A tyrosine on a β-strand sits at the center of this site on a bacterial GIY-YIG nuclease superfamily protein, with leucines and phenylalanines nearby. The binder is an antibody Fv with a heavy chain (HC) and a light chain (LC), each numbered sequentially. Every structure and change in binding here is computed, and none is confirmed by measurement.

Target: MLLQVSMMYVYILKSLKIPERYYVGSTHDLKRRLKEHNAGYSHHTNRYKPWRIELYLGFTDERKARKFETYLKSGSGRAFAKMHF

Starting antibody: VH: EVQLLESGGGVVQPGGSLRLSCAASGFTFSNYSMNWVRQAPGRGLEWVSAITFILDLTYYADSVKGRFTISRDNSKNTLYLQMNSLRAEDTAVYYCAKSNYPEEFVLALQAMDYWGQGTLVTVSS VL: DIVMTQSPLSLPVTPGEPASISCRSSQSLVLMPGITLLDWYLQKPGQSPQLLIYLVSNRASGVPDRFSGSGSGTDFTLKISRVEAEDVGVYYCMQSLLGSITFGQGTRLEIK

In silico complex, binder last:
Amino acid sequence: MLLQVSMMYVYILKSLKIPERYYVGSTHDLKRRLKEHNAGYSHHTNRYKPWRIELYLGFTDERKARKFETYLKSGSGRAFAKMHF
Amino acid sequence: EVQLLESGGGVVQPGGSLRLSCAASGFTFSNYSMNWVRQAPGRGLEWVSAITFILDLTYYADSVKGRFTISRDNSKNTLYLQMNSLRAEDTAVYYCAKSNYPEEFVLALQAMDYWGQGTLVTVSS
Amino acid sequence: DIVMTQSPLSLPVTPGEPASISCRSSQSLVLMPGITLLDWYLQKPGQSPQLLIYLVSNRASGVPDRFSGSGSGTDFTLKISRVEAEDVGVYYCMQSLLGSITFGQGTRLEIK
Repeated sequence: MLLQVSMMYVYILKSLKIPERYYVGSTHDLKRRLKEHNAGYSHHTNRYKPWRIELYLGFTDERKARKFETYLKSGSGRAFAKMHF
Repeated sequence: EVQLLESGGGVVQPGGSLRLSCAASGFTFSNYSMNWVRQAPGRGLEWVSAITFILDLTYYADSVKGRFTISRDNSKNTLYLQMNSLRAEDTAVYYCAKSNYPEEFVLALQAMDYWGQGTLVTVSS
Repeated sequence: DIVMTQSPLSLPVTPGEPASISCRSSQSLVLMPGITLLDWYLQKPGQSPQLLIYLVSNRASGVPDRFSGSGSGTDFTLKISRVEAEDVGVYYCMQSLLGSITFGQGTRLEIK
């Protein structure tokens, strides 16, 4: 699947353990990255595993993906994400 | 050529169940998110549910949450909608619709570029 | 839920003349700069809906250039520069901002 491999995804995780907890990240491979989070391979997300992906956006332009990820990690972006999820 | 064909509609009593199917062809089904949209007779469009192509994430309109379940079988190029606890207000033509890709990005929920012909569901005593 | 309000709900038009349909959302549809999640559909009599415009102003494949879309965060317009008989039907705007999809009530375009 050529289109999937060429995308940079920005994603929002919601904790299944503590539903109020969200995490924003980016990856080229959503399935692999979700497995890593749920296996405890990430210090930022290990405490509140397991996680599910609440939403994702895929970008062909990695610079746009990084701008969006940065926004979602800011105070304004986290307020936006919390209001809409 | 993209084709979507819904089936499984019919007449059912309130409280009953029905399962809709949508057979897809003419595109790589596993690469696209899919949607159900309904239209009550003489009324406007109402989105019902979507399922993403990555990780099969599911989304539902509030009016159907807990009663309807969207699913897909990529090996059969088929989208499903399991409808339980049906009510009179669920009476509608149900359309299957394929999500579109904008050139620069992919969203979980996005525009629907191809639609099936619809299948009628009638919920009446 | 984001409420989508269309006006007018009924639009009789003389062939060859312009038409304009308004859609207003109860909150901003901007996801990020350059990405505003507003689409337009046409349902011709007896047919399934078809995509006309996506992301405010992009024409879908096969849509004539007499159709154009514009707008900003909450206020959007679909314009037809010269209405033809084949343009008859119901026009819907749609939002897909994170978490749900909602349609406007529809605008019925008819030839006078």

At the start, CDR-H2 surrounds that tyrosine, target Y56, while CDR-H3 runs along target L57 to T60 and the LC covers target F68 and F80. This design is the first lead.

HC L57, in CDR-H2, rests against target I53 and Y56. Is the HC L57R variant predicted to strengthen or weaken binding? It is predicted to weaken it. No reliable pose emerges, but a charged arginine probably suits this nonpolar patch poorly.

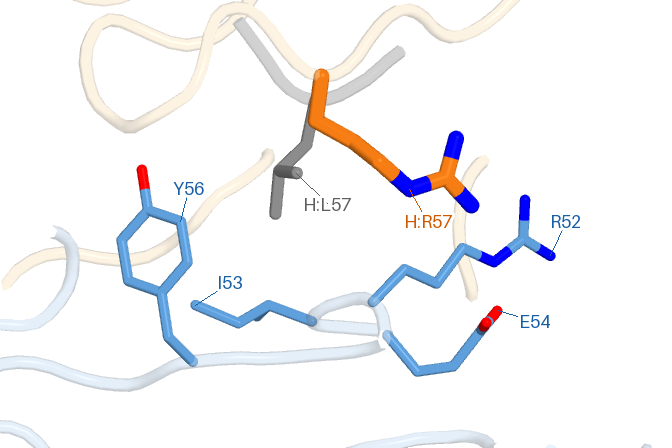
HC L57R, with the old side chain gray, the new one orange, and target R52, I53, E54 and Y56 blue. Throughout, dashed lines are the polar contacts of just the one model drawn; the text counts only contacts that most of the models share.

HC E104, in CDR-H3, hydrogen-bonds through its backbone to target T60 and forms a salt bridge with K64; LC L97, in CDR-L3, grazes target F80 and H84. What happens to binding with HC E104M and LC L97V? It likely goes down. The pose is uncertain, and losing the charge cannot be separated from shortening the leucine.

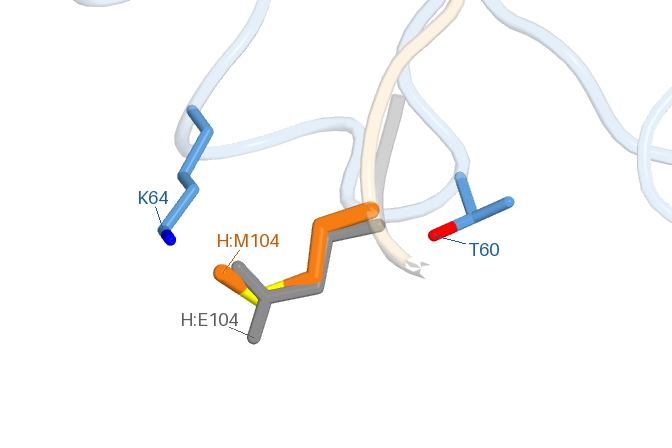
HC E104M beside target T60 and K64.

HC A108, in CDR-H3, lightly touches target L55 and Y56. Which way does HC A108G shift affinity? Downward; affinity likely drops. The new contacts are unclear, though glycine may make the loop too flexible.

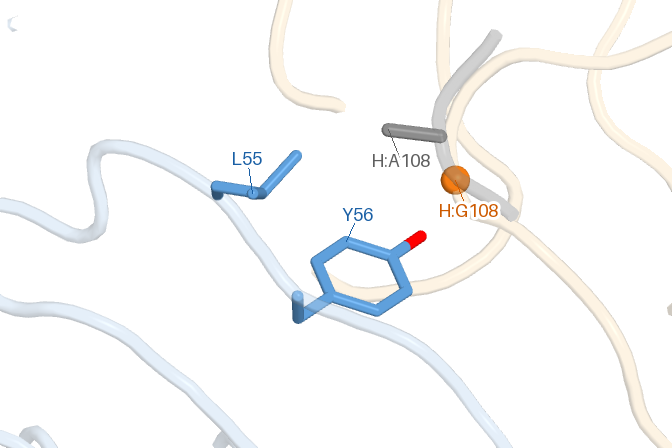
HC A108G beside target L55 and Y56.

HC S33, in CDR-H1, brushes target Y56, and HC L55, in CDR-H2, lies against target K31 and I53. Do HC S33D and L55N strengthen or weaken binding? They are predicted to weaken it, leaving no dependable pose. Either added charge or lost nonpolar contact could be responsible.

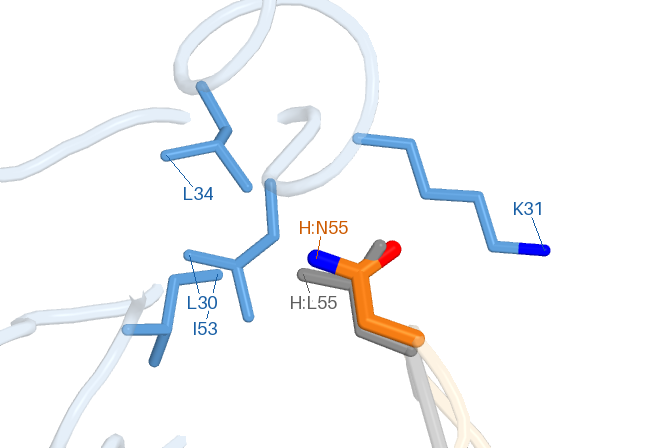
HC L55N near target L30, K31, L34 and I53.

HC T52, in CDR-H2, meets target Y56, while LC L31, in CDR-L1, nestles among target L57, F68 and F80. What happens with HC T52M and LC L31I? Binding likely goes down. The antibody cannot be placed with confidence; one or both positions may be sensitive to shape.

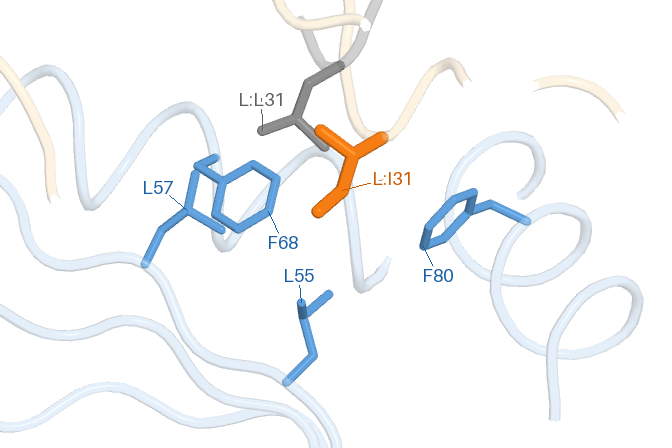
LC L31I near target L55, L57, F68 and F80.

HC V106, in CDR-H3, touches target M7 and shares a backbone hydrogen bond with G58; LC G99, in CDR-L3, has no consistent contact. Which way do HC V106Q and LC G99T shift affinity? Upward; affinity likely rises, and this variant becomes the current lead. Glutamine keeps both contacts and adds a hydrogen bond to target Y9, while threonine reaches target F85. Either addition could explain the gain.

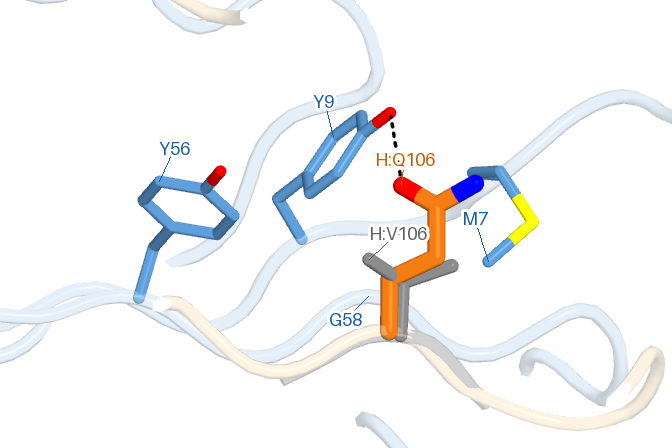
HC V106Q with target M7, Y9, Y56 and G58.

HC T52 contacts target Y56, and HC L107, in CDR-H3, contacts target L57. Do HC T52V and L107I strengthen or weaken binding? They are predicted to weaken it. Both contacts persist, and LC Q27 gains a hydrogen bond to target H84, so the contacts do not explain the loss.

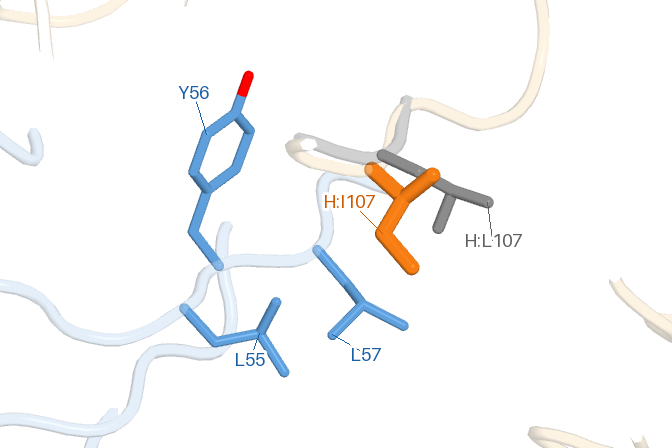
HC L107I beside target L55, Y56 and L57.

HC L107 leans on target L57, and LC T99 on target F85. What happens to binding with HC L107P and LC T99I? It likely falls sharply, and no trustworthy pose remains. Proline lacks a backbone NH and may distort CDR-H3 along the target strand, although the isoleucine could also contribute.

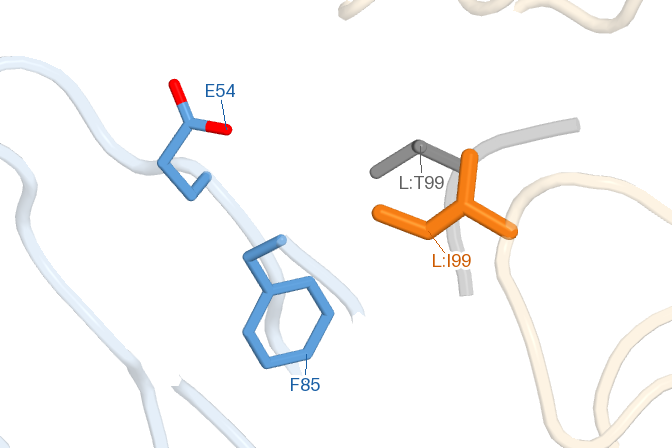
LC T99I near target E54 and F85.

LC L31 sits among target L57, F68 and F80. Which way does LC L31D shift affinity? Steeply downward, the prediction says. The pose is unresolved, but this single mutation suggests a high cost for burying a carboxylate among nonpolar side chains.

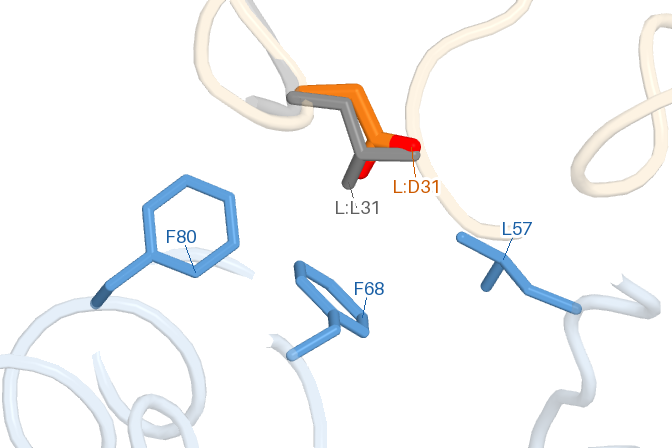
LC L31D overlaid on the lead's pose, with target L57, F68 and F80.

HC Q106 touches target M7 and hydrogen-bonds to Y9 and G58, while LC T99 meets target F85. Do HC Q106N and LC T99Y strengthen or weaken binding? They are predicted to weaken it. Asparagine keeps the target M7 and G58 contacts but misses Y9, perhaps because it is shorter. Tyrosine spreads over target E54, H84 and F85, HC Y101 gains target M7, and HC L55 loses target L30. The losses may outweigh the additions.

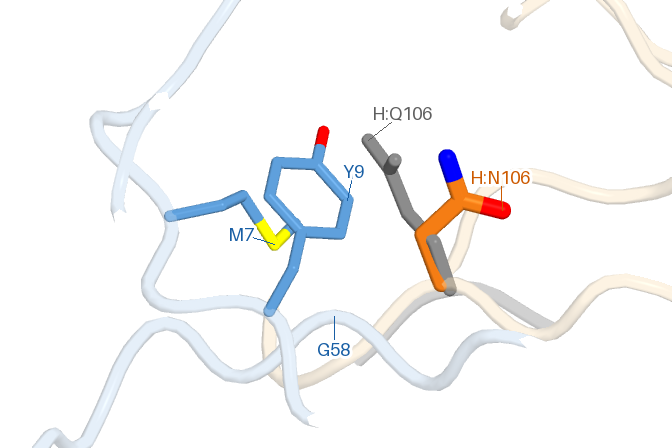
HC Q106N with target M7, Y9 and G58.

HC L55 now lies against target L30 and K31, and HC Q106 engages target M7, Y9 and G58. What happens with HC L55D and Q106L? Binding likely drops a great deal, with no convincing pose. The pair puts charge at a nonpolar contact and removes a hydrogen-bonding amide, and either could hurt.

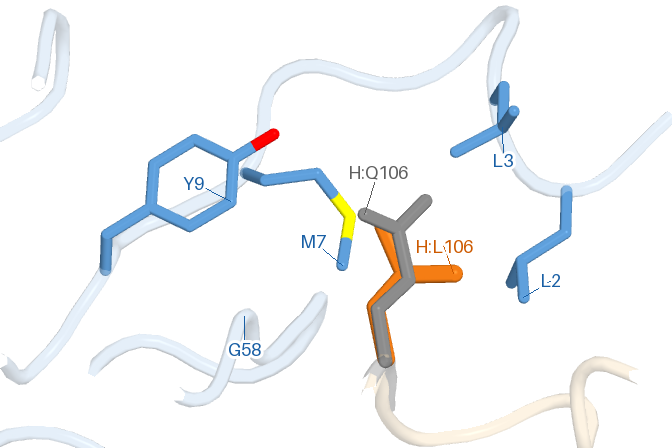
HC Q106L near target L2, L3, M7, Y9 and G58.

HC I54, in CDR-H2, fits against target Y9, L30 and Y56. Which way does HC I54T shift affinity? Downward; affinity likely drops. Threonine retains target L30 and Y56 but loses Y9. HC E104 regains its salt bridge to target K64, absent in the current lead, but this apparently cannot offset a smaller, more polar side chain.

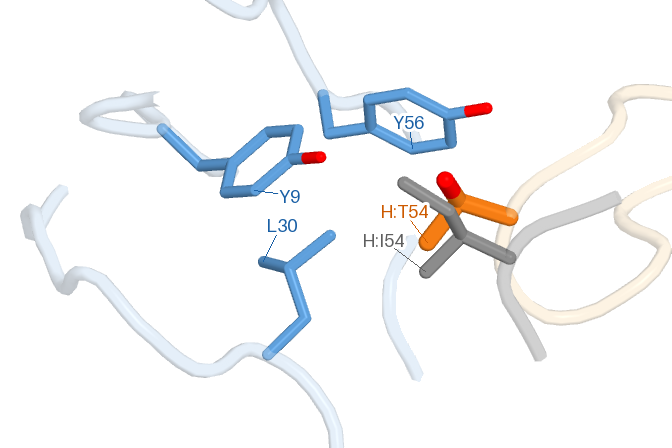
HC I54T with target Y9, L30 and Y56.

HC L107 rests on target L57. Does HC L107F strengthen or weaken binding? It is predicted to strengthen it, and the mutation joins the current lead. The ring contacts both target L57 and F59. HC A108 also gains a backbone hydrogen bond with target Y56, and LC M32 reaches target K64. The larger, flat side chain probably fills the space better and seats the loop along the strand.

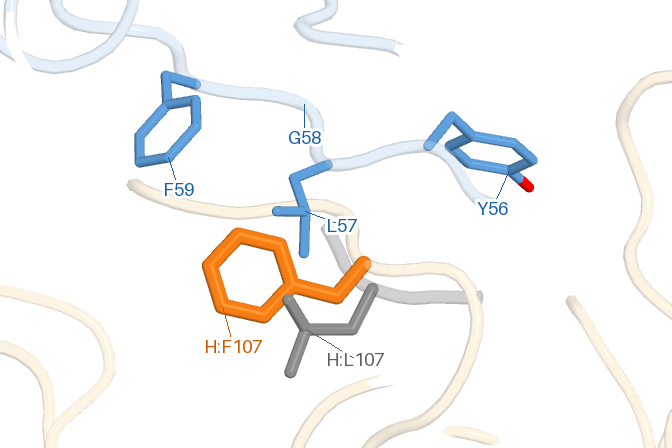
HC L107F beside target Y56, L57, G58 and F59.

HC Y59, in CDR-H2, hydrogen-bonds to the backbone of target E54, and LC L31 now rests on target F68. What happens to binding with HC Y59W and LC L31E? It likely goes far down, and the pose becomes unreliable. Charge at LC 31 is again a plausible cause, though tryptophan also removes the tyrosine's hydroxyl.

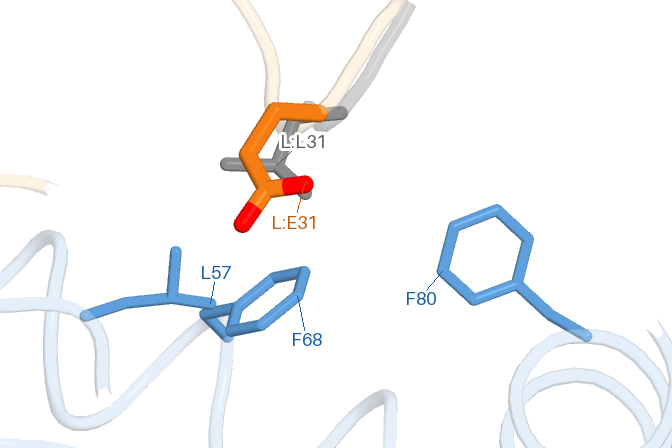
LC L31E overlaid on the lead's pose, with target L57, F68 and F80.

HC L55 touches target K31, and LC L31 touches target F68. Which way do HC L55W and LC L31F shift affinity? Downward; affinity likely drops sharply. With no settled pose to inspect, crowding by one or both rings is only a reasonable guess.

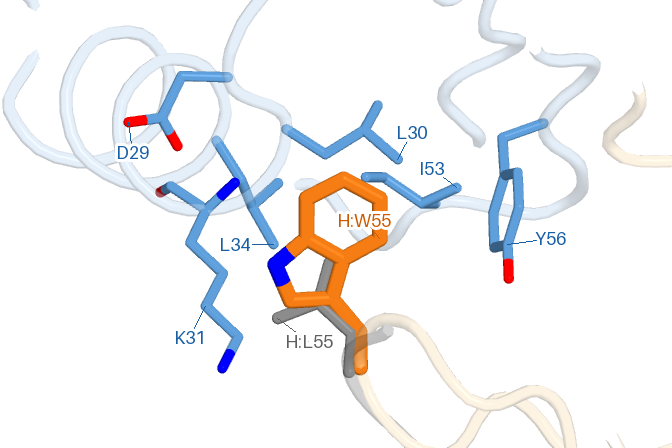
HC L55W overlaid on the lead's pose, near target L30, K31, L34 and I53.

HC E104 holds target T60 through its backbone, while HC Q106 engages target M7, Y9 and G58. Do HC E104D and Q106V strengthen or weaken binding? They are predicted to weaken it. The backbone bonds survive, and valine lies against target M7 and G58. HC F53 gains target Q4, and HC Y101 gains target L3 and M7. The lost hydrogen bond to target Y9 may matter more, but its effect is not isolated.

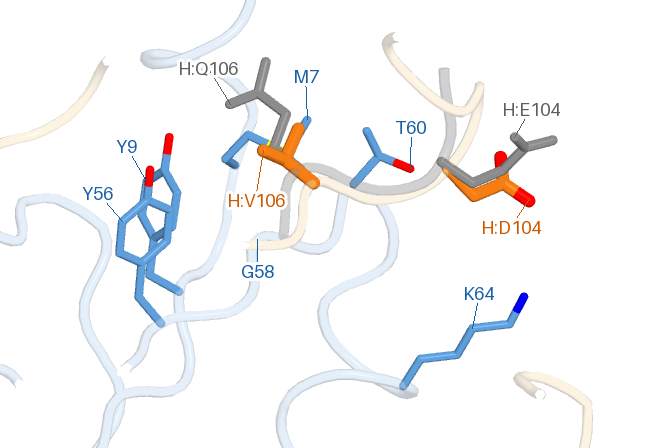
HC Q106V and E104D with target M7, Y9, G58, T60 and K64.

HC F53, in CDR-H2, skims target Y56, and HC A108 shares a backbone hydrogen bond with that residue. What happens to binding with HC F53H and A108S? It likely goes up, and both mutations enter the current lead. Serine keeps the backbone bond and adds its own to the backbone of target Y56, while histidine only grazes target Q4 and Y56. The hydroxyl offers a plausible explanation, but neither mutation is tested alone.

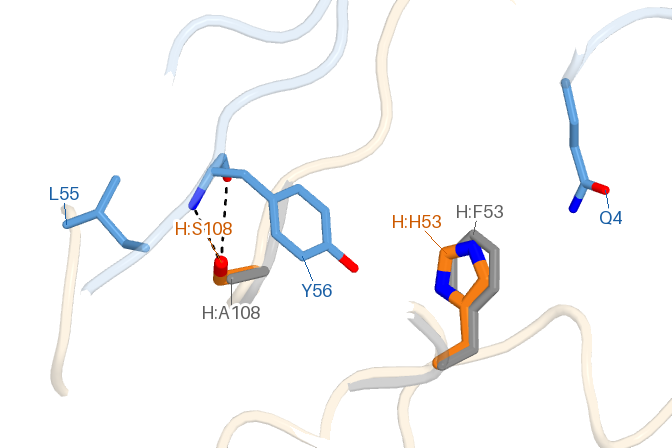
HC A108S and F53H with target Q4, L55 and Y56.

HC N31, in CDR-H1, contacts target Q4, and HC L57 covers target I53 and Y56. Which way do HC N31K and L57D shift affinity? Far downward, by prediction, with no credible pose. As with arginine earlier, charge at HC 57 probably suits the patch poorly, though the lysine may share the blame.

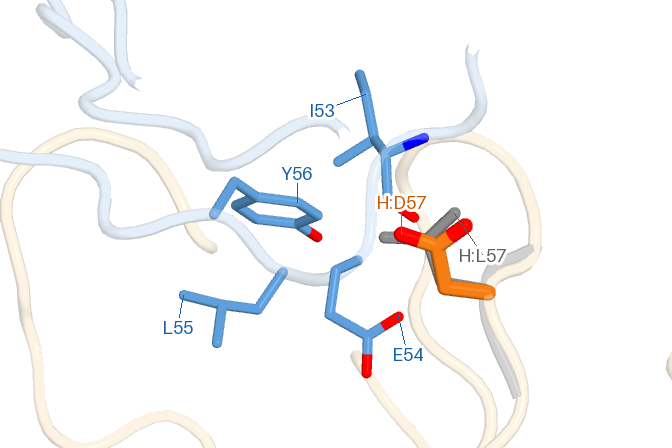
HC L57D overlaid on the lead's pose, with target I53, E54, L55 and Y56.

The best design overall carries HC F53H, V106Q, L107F and A108S with LC G99T, and is predicted to bind far better than the start.

Final antibody: VH: EVQLLESGGGVVQPGGSLRLSCAASGFTFSNYSMNWVRQAPGRGLEWVSAITHILDLTYYADSVKGRFTISRDNSKNTLYLQMNSLRAEDTAVYYCAKSNYPEEFQFSLQAMDYWGQGTLVTVSS VL: DIVMTQSPLSLPVTPGEPASISCRSSQSLVLMPGITLLDWYLQKPGQSPQLLIYLVSNRASGVPDRFSGSGSGTDFTLKISRVEAEDVGVYYCMQSLLTSITFGQGTRLEIK

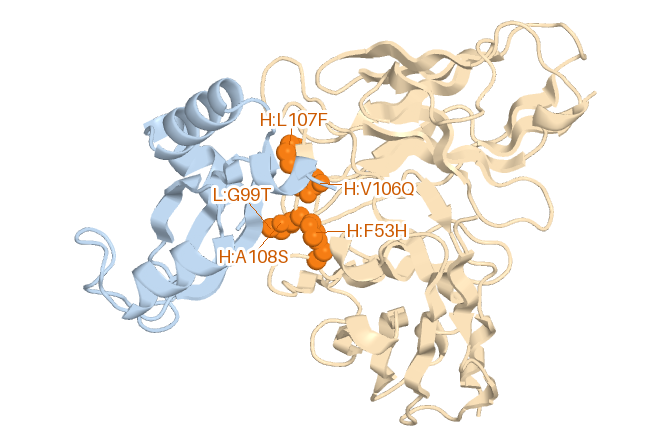
The final complex, with the target pale blue, the antibody pale orange, and side chains that differ from the start as orange spheres.

The predictions favor a CDR-H3 that follows the target strand, with backbone hydrogen bonds from HC 104, 106 and 108 to target T60, G58 and Y56. The clearest gain is phenylalanine at HC 107, spanning target L57 and F59. Serine at HC 108, histidine at HC 53, glutamine at HC 106 and threonine at LC 99 are favored as members of pairs. Their contacts can shift: in the final model the glutamine lacks its bond to target Y9, and the threonine hydrogen-bonds to the backbone of target H84.

On either side, the predictions favor medium-sized nonpolar residues: HC I54, L55 and L57 around target Y56 and the neighboring helix, and LC L31 against target L57 and F68. HC F105, LC M32 and LC L98 add nonpolar contacts but are never varied. Avoid charge at LC 31 or HC 57, threonine at HC 54 and glycine at HC 108. With less certainty, the paired mutations also argue against proline at HC 107, polar residues at HC 55, and large rings at HC 55 or LC 31.